Client: The target is the ABM domain-containing protein from Frankia, and the binder is an 81-residue minibinder. The structures and binding effects we discuss are all computed estimates, not measurements, and only experiments could confirm them.
Target sequence: MSVIVAVTLKVDPAALQQLFASKADIFTSIAERAQKVGALHHRFLAGHGQVIILDEWDSTEAFQEFFTNQPEIAALMRDAGVEGPPEIQVWQPIEGAPDTF
Starting binder, our first baseline: SKKELEKKLIKFQNKQLKKLFKKYGLEFNEEDVVWAKVIEDGEVFYFPMLGKIFSEEDRKKIRKALKELEKIVEEYLKKLQ

Modelled complex:
Amino acid sequence: MSVIVAVTLKVDPAALQQLFASKADIFTSIAERAQKVGALHHRFLAGHGQVIILDEWDSTEAFQEFFTNQPEIAALMRDAGVEGPPEIQVWQPIEGAPDTF
Amino acid sequence: SKKELEKKLIKFQNKQLKKLFKKYGLEFNEEDVVWAKVIEDGEVFYFPMLGKIFSEEDRKKIRKALKELEKIVEEYLKKLQ
Repeated sequence: MSVIVAVTLKVDPAALQQLFASKADIFTSIAERAQKVGALHHRFLAGHGQVIILDEWDSTEAFQEFFTNQPEIAALMRDAGVEGPPEIQVWQPIEGAPDTF
Repeated sequence: SKKELEKKLIKFQNKQLKKLFKKYGLEFNEEDVVWAKVIEDGEVFYFPMLGKIFSEEDRKKIRKALKELEKIVEEYLKKLQ
């Protein structure tokens, strides 16, 4: 059963957008490596001066193993000016919901 | 405040993780570590993002160190209650 991982970053979305432009190869490289080890979906969301990274992973363990070993992620967070620790919420999909689409 | 408690807990975990890495012969650079707050099944724990890619051999030692840290943090949190 896959899991949904929501990473909340207290960060200005404009600062992150600038990094998307200036460091695109780093983001792409991280995403390619993540997909090889169990990342299924990945996207950024913005609102109210913060960012949410919404992922789906094969398992919590796969996410944690990957997240531990990516020095570029820590550097990008520092460069973007992320305040405080990222907040990571792990969610279980609910199977059988009749209104899923 | 929650922010003050969070800072104390992260500082405590950093100190303990440094000791554990030394125990296992691992290099530890506090400046390269980012602590993430993880919420799973109603439980909160703080997880370190290490500042470099480690070999398979070192990753085995890191997993042991992180399991030991988890126990140390559990005992610390009980004392704060």

Client: Would swapping the baseline for the Arg59Leu mutant improve our predicted hit against the target?

Consultant: No, it's predicted to be a lateral change, so the baseline stays. Arg59, on the binder's second helix, forms a salt bridge with the target's Glu65. Leu59 gives that up and packs on the target's Asn69 instead. The new packing may roughly offset the lost charge pair.

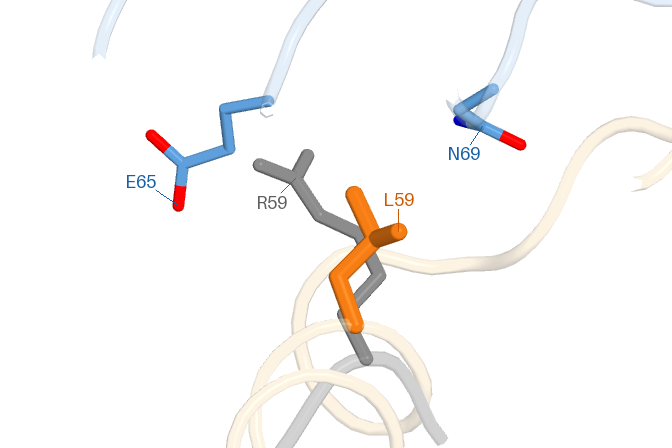
Close-up of Arg59Leu with the target's Glu65 and Asn69; the old side chain is gray, the new one orange and the target's residues blue. Only one of the repeated predictions is pictured each time, with dashes for its possible hydrogen bonds; some don't hold up in repeat predictions, and the text doesn't count them.

Client: I'm curious whether Val38Ile leaves the target bound more firmly than the baseline does.

Consultant: No, just as firmly, by the predictions, and the baseline stays. Val38 lies on the binder's first strand, against the target's Ile88. The larger Ile38 keeps that contact and adds the target's Gln64, but neighboring Ala36 loses its own packing on Ile88. Gain and loss may simply cancel.

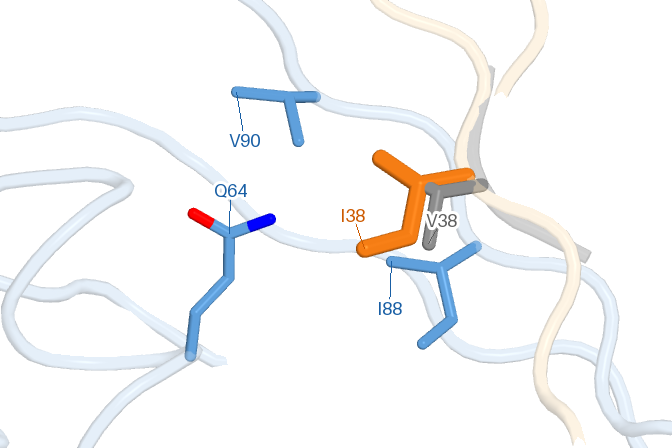
Close-up of Val38Ile with the target's Gln64, Ile88 and Val90.

Client: Does the Phe47Met + Ile53Pro mutant show enhanced affinity over the baseline?

Consultant: Yes, enhanced, according to the model, and this mutant becomes the baseline. Phe47, on the second strand, packs on the target's Gln64, Phe67 and Thr68; Met47 keeps the first two. In the loop that follows, Pro53 stays on the target's Pro71, as Ile53 did. Nearby, Val34 gains the target's Pro85 and Met49 gains Pro86 but loses Ile73. A slimmer, still greasy residue at 47 may let its neighbors settle, but the two substitutions come together, so neither can claim the credit.

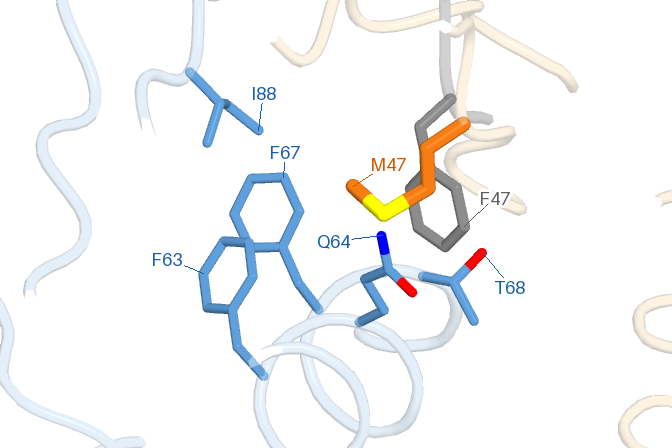
Close-up of Phe47Met with the target's Phe63, Gln64, Phe67, Thr68 and Ile88.

Client: Is Lys37Phe something I'd regret ordering, binding-wise?

Consultant: Probably; predicted binding gets far worse, and the baseline stays. Lys37 sits on the first strand, where its backbone pairs with that of the target's Ile88, close to the acidic Glu87. With Phe37 the model no longer settles on a trustworthy arrangement, so there are no new contacts to read. Losing a positive charge beside Glu87 may be part of the problem.

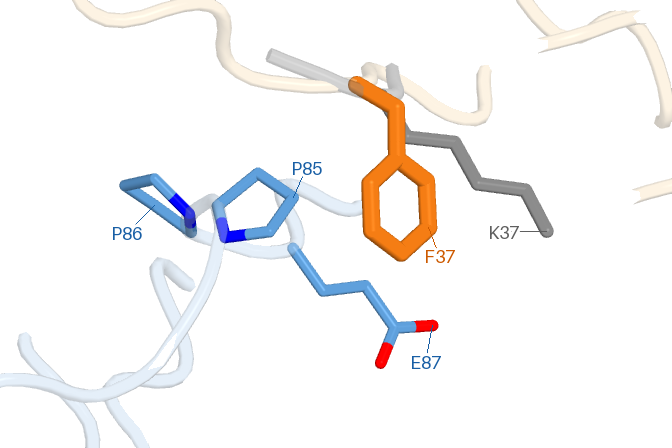
Close-up of Lys37Phe with the target's Pro85, Pro86 and Glu87.

Client: Rate Pro53Trp as a modification to the binder's binding.

Consultant: Beneficial, most likely: the predicted gain is large, and this mutant is the new baseline. Pro53 touches only the target's Pro71. Trp53 keeps that contact and spreads onto the target's Arg33, Gln70 and Glu72. Met49 also packs on Ile73 and Ala74, and Arg59 on Asn69. The likely reason is size: a broad aromatic ring covers surface that the small proline leaves bare.

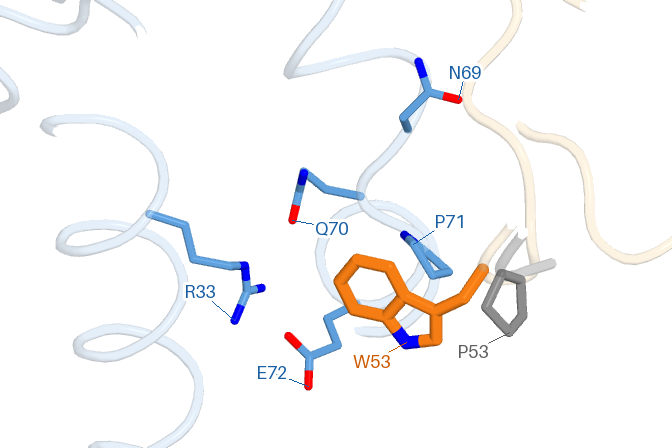
Close-up of Pro53Trp with the target's Arg33, Asn69, Gln70, Pro71 and Glu72.

Client: Would swapping the baseline for the Glu40Arg mutant improve our hit?

Consultant: No, a severe setback in the predictions, so the baseline stays. Glu40, near the end of the first strand, hydrogen-bonds to the target's Thr60 and packs on Val90. Arg40 still packs on both residues and hydrogen-bonds to the target's Gln64 instead. Those contacts look no poorer, so they don't explain the drop. The reversal from negative to positive charge is a plausible suspect.

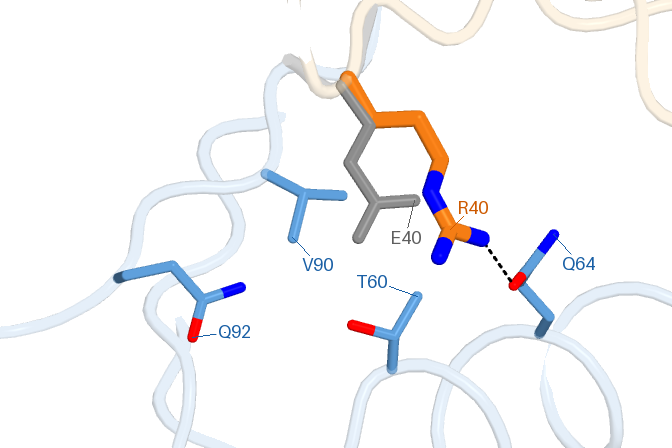
Close-up of Glu40Arg with the target's Thr60, Gln64, Val90 and Gln92.

Client: Does Lys37Ser + Arg63Lys leave the target bound more firmly than the baseline does?

Consultant: No, less firmly, the model predicts, and the baseline stays. Lys63, on the second helix, keeps Arg63's salt bridge with the target's Glu65. At 37 the backbone pairing moves from the target's Pro86 and Ile88 to Ile88 and Val90, and the whole binder shifts. Ala36 loses Pro86, and Ile39 trades Glu87 for Trp91. Position 37 again loses its positive charge, which may matter, though the pair isn't tested separately.

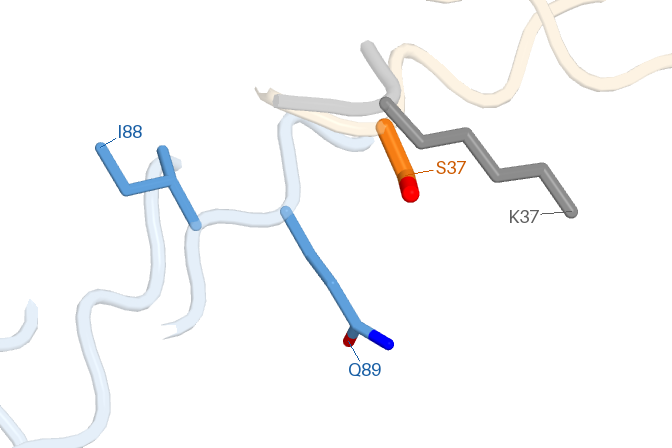
Close-up of Lys37Ser with the target's Ile88 and Gln89, the old binder laid onto the new pose.

Client: Does the Leu50Met mutant show enhanced affinity over the baseline?

Consultant: No, strongly diminished, by prediction, and the baseline stays. Leu50 starts the loop after the second strand, where its backbone pairs with that of the target's Thr68 and its side chain packs on the same residue. Met50 keeps the backbone pairing but loses the packing. Both residues are greasy, so the difference may be one of shape: the longer Met seems to fit this spot less well.

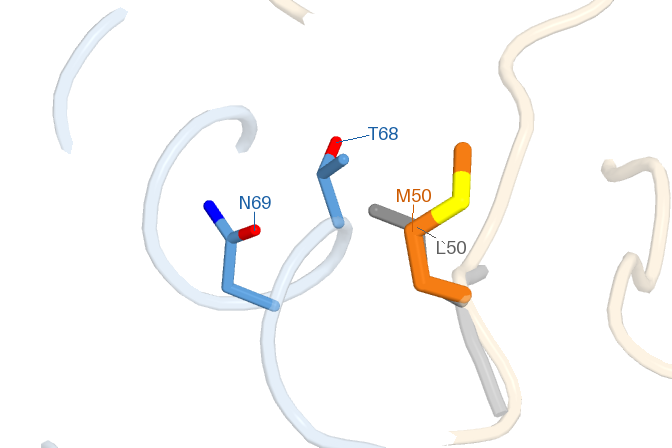
Close-up of Leu50Met with the target's Thr68 and Asn69.

Client: Is Glu40Phe + Met47Phe something I'd regret ordering?

Consultant: Probably; binding is predicted to get far worse, and the baseline stays. Phe40 keeps packing on the target's Val90 but has no hydrogen bond to Thr60. Phe47 holds Gln64 and Phe67 and adds Thr68, while Trp53 loses Glu72. Position 40 gives up its negative charge here, as it does with Arg, and that may weigh on the result. The two substitutions can't be judged apart.

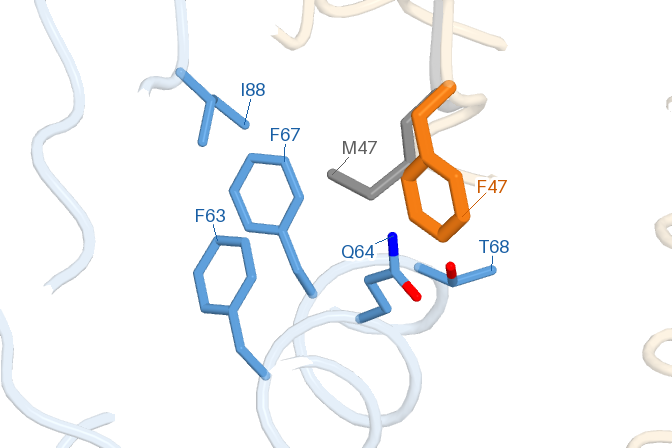
Close-up of Met47Phe with the target's Phe63, Gln64, Phe67, Thr68 and Ile88.

Client: Rate Gly51Leu as a modification to the binder's binding.

Consultant: Harmful, most likely, so the baseline stays. Gly51, in the same loop, only grazes the target's Pro71. Leu51 reaches toward Pro71, Ala74 and Arg78 without settling firmly on any of them. Meanwhile, Lys37 loses its backbone bond with Pro86, Met49 loses Ile73 and Trp53 loses Gln70. The added bulk may disturb good neighbors while earning little itself.

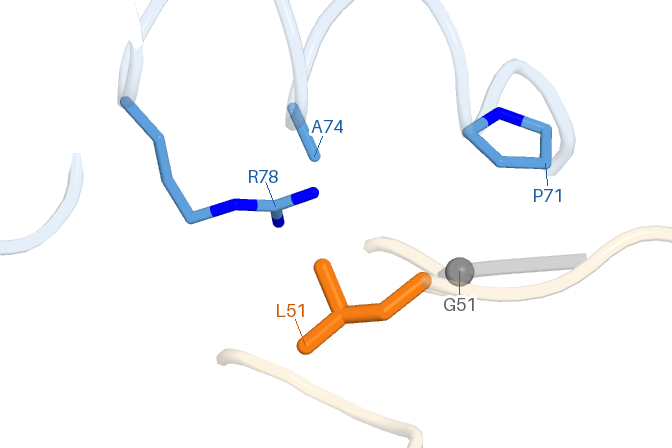
Close-up of Gly51Leu with the target's Pro71, Ala74 and Arg78.

Client: Would swapping the baseline for the Glu6His mutant improve our hit?

Consultant: No, it's predicted to be a large setback, and the baseline stays. Glu6, on the first helix, packs on the target's Pro85, whereas His6 finds no lasting contact. Farther away, Pro48 loses its backbone hydrogen bond to Thr68, and Trp53 loses Gln70. The loss of Glu6's packing, its negative charge or both may be to blame.

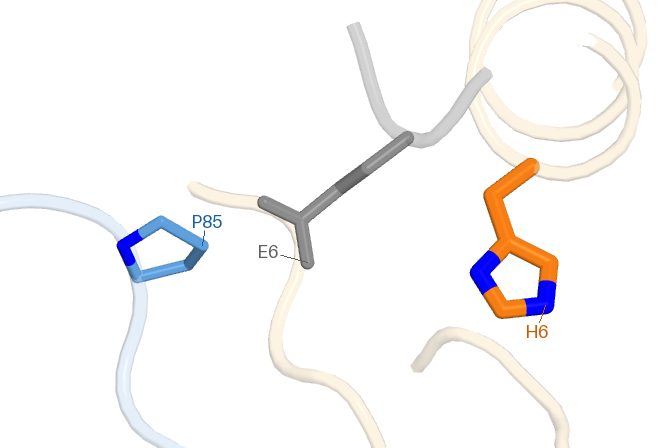
Close-up of Glu6His with the target's Pro85.

Client: Does Val38Trp leave the target bound more firmly than the baseline does?

Consultant: No, less firmly, in the model's estimate, and the baseline stays. Val38 touches only the target's Ile88, while Trp38 packs on Thr60, Phe63, Gln64, Ile88 and Val90. Its neighbors pay for it: Ile39 loses its packing on Glu87 and its backbone pairing with Val90, and Glu40 loses Val90. Trp is probably too bulky here to leave the rest of the strand in place.

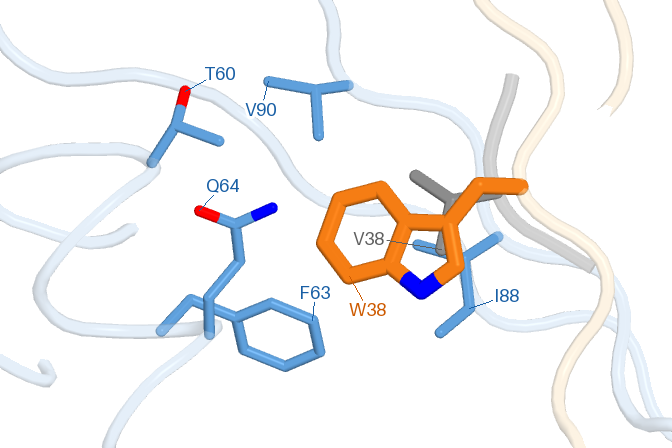
Close-up of Val38Trp with the target's Thr60, Phe63, Gln64, Ile88 and Val90.

Client: Does the Ile39Asp mutant show enhanced affinity over the baseline?

Consultant: No, diminished, by prediction, and the baseline stays. Ile39, on the first strand, packs on the target's Glu87 and Gln89, and its backbone pairs with Ile88 and Val90. Asp39 keeps the backbone pairing but loses all the side-chain packing. It is small and polar, and it brings a negative charge near Glu87, which likely repels it.

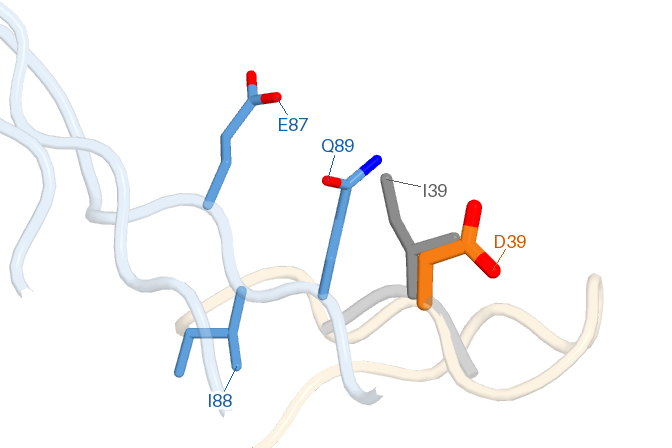
Close-up of Ile39Asp with the target's Glu87, Ile88 and Gln89.

Client: Is Met49Val something I'd regret ordering, binding-wise?

Consultant: No, it's predicted to improve binding, and this mutant becomes the baseline. Met49, on the second strand, packs on the target's Phe67, Ile73, Ala74 and Met77. Val49 keeps only Phe67 and Ala74. Elsewhere, Lys37 gains a salt bridge with Glu87, and Met47 gains Thr68. The smaller side chain may allow a better overall fit, though its own contacts don't show why.

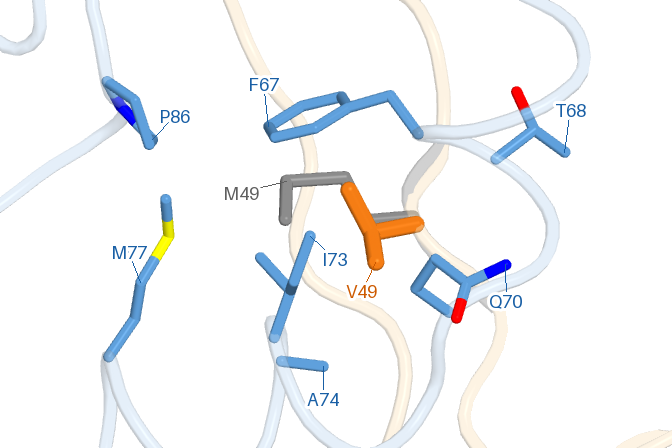
Close-up of Met49Val with the target's Phe67, Thr68, Gln70, Ile73, Ala74, Met77 and Pro86.

Client: Rate Glu40Asp as a modification to the binder's binding.

Consultant: Beneficial, most likely, and this mutant is the new baseline. Asp40 still packs on the target's Val90 but loses Glu40's hydrogen bond to Thr60. The contacts therefore don't account for the predicted gain. What Asp does preserve is the negative charge, on a shorter side chain, and that combination may suit this spot.

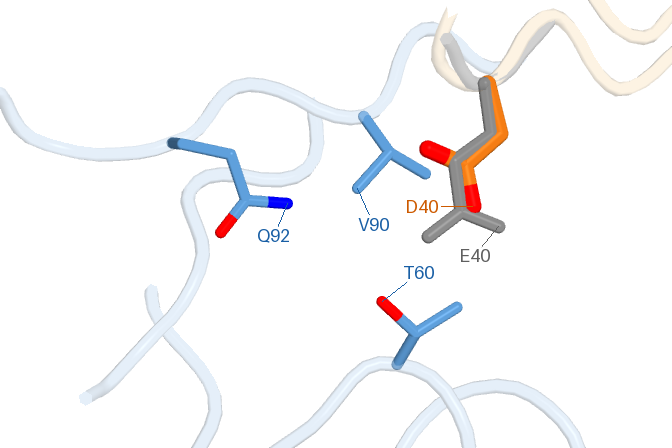
Close-up of Glu40Asp with the target's Thr60, Val90 and Gln92.

Client: Would swapping the baseline for the Glu6Trp mutant improve our hit?

Consultant: No, a setback, the predictions say, and the baseline stays. Trp6 packs on the target's Pro85 just as Glu6 does, so contact there isn't enough. Met47 loses Thr68 on the other side of the interface. As with His6, the negative charge is gone, which may be the common thread.

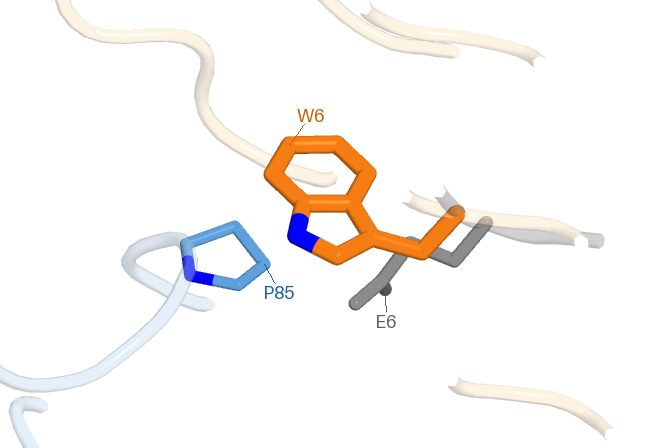
Close-up of Glu6Trp with the target's Pro85.

Client: Does Lys37Gln + Pro48Ala leave the target bound more firmly than the baseline does?

Consultant: No, far less firmly, by prediction, and the baseline stays. Gln37 keeps the backbone pairing with the target's Pro86 and Ile88 but lacks Lys37's positive charge. On the second strand, Ala48 loses Pro48's backbone hydrogen bond to Thr68. Asp32's backbone also lets go of Arg78, and Trp53 loses Glu72. Either substitution could be responsible.

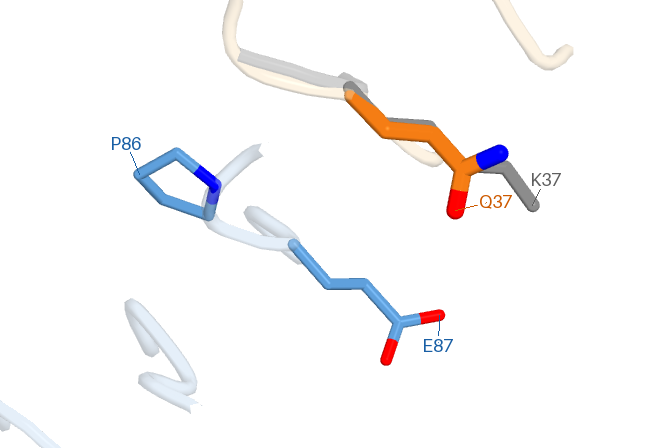
Close-up of Lys37Gln with the target's Pro86 and Glu87.

Client: Does the Trp35Tyr mutant show enhanced affinity over the baseline?

Consultant: No, greatly diminished, the model predicts, and the baseline stays. Trp35, on the first strand, merely skims the target's Pro85 and Pro86, and Tyr35 does the same. The losses are nearby: Asp32's backbone bond to Arg78, Val34's packing on Pro86 and Val49's on Ala74. The larger Trp may help hold those neighbors in position.

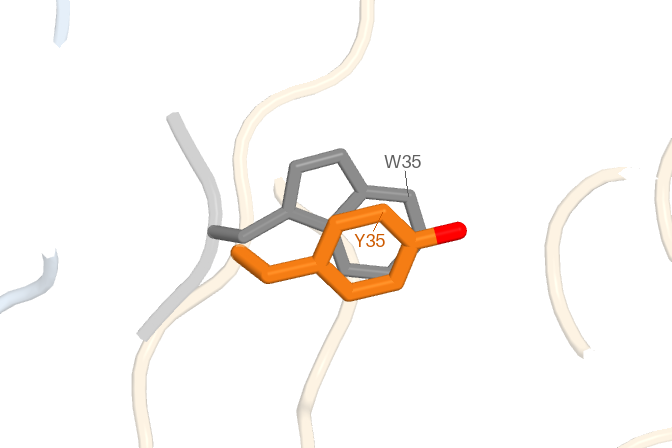
Close-up of Trp35Tyr, with no target residue close enough to be drawn.

Client: Which design is the best overall, then?

Consultant: The Glu40Asp mutant, which also carries Phe47Met, Trp at 53 and Met49Val. It is predicted to bind far better than the starting design.
Final binder: SKKELEKKLIKFQNKQLKKLFKKYGLEFNEEDVVWAKVIDDGEVFYMPVLGKWFSEEDRKKIRKALKELEKIVEEYLKKLQ

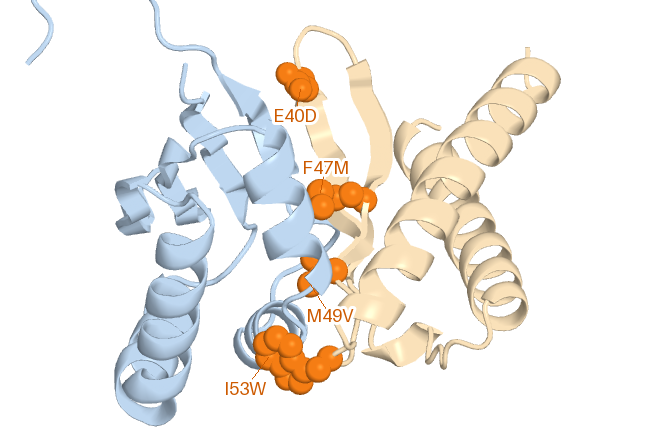
The whole final complex, with the target pale blue, the binder pale orange and the side chains that differ from the start shown as orange spheres.

Client: What does this target want from a binder?

Consultant: The predictions favor a first strand that pairs, backbone to backbone, with the target's Pro86, Ile88 and Val90. Along it, keep Lys at 37: every replacement tried loses the positive charge near Glu87 and scores worse, though two of the three come with a second substitution. Keep a modest greasy residue at 38, where Val and Ile are equivalent and Trp is too much, and a greasy one at 39. Position 40 favors an acid, with Asp ahead of Glu. Trp35 is worth keeping even though it hardly meets the target.

The second strand and its loop cover the target's Phe67, Thr68 and Pro71. Here the predictions favor Val at 49, Leu at 50, Gly at 51 and, above all, a broad aromatic Trp at 53. Met at 47 looks suitable, but it is only ever tested alongside another substitution. On the helices, Glu6 is best left alone, while position 59 tolerates the loss of its charge.

What to avoid is bulk that crowds the strand or loop, and changes of charge at 6, 37 and 40. More contacts don't guarantee a better prediction: Trp38 gains many and does worse, while Val49 gives some up and does better.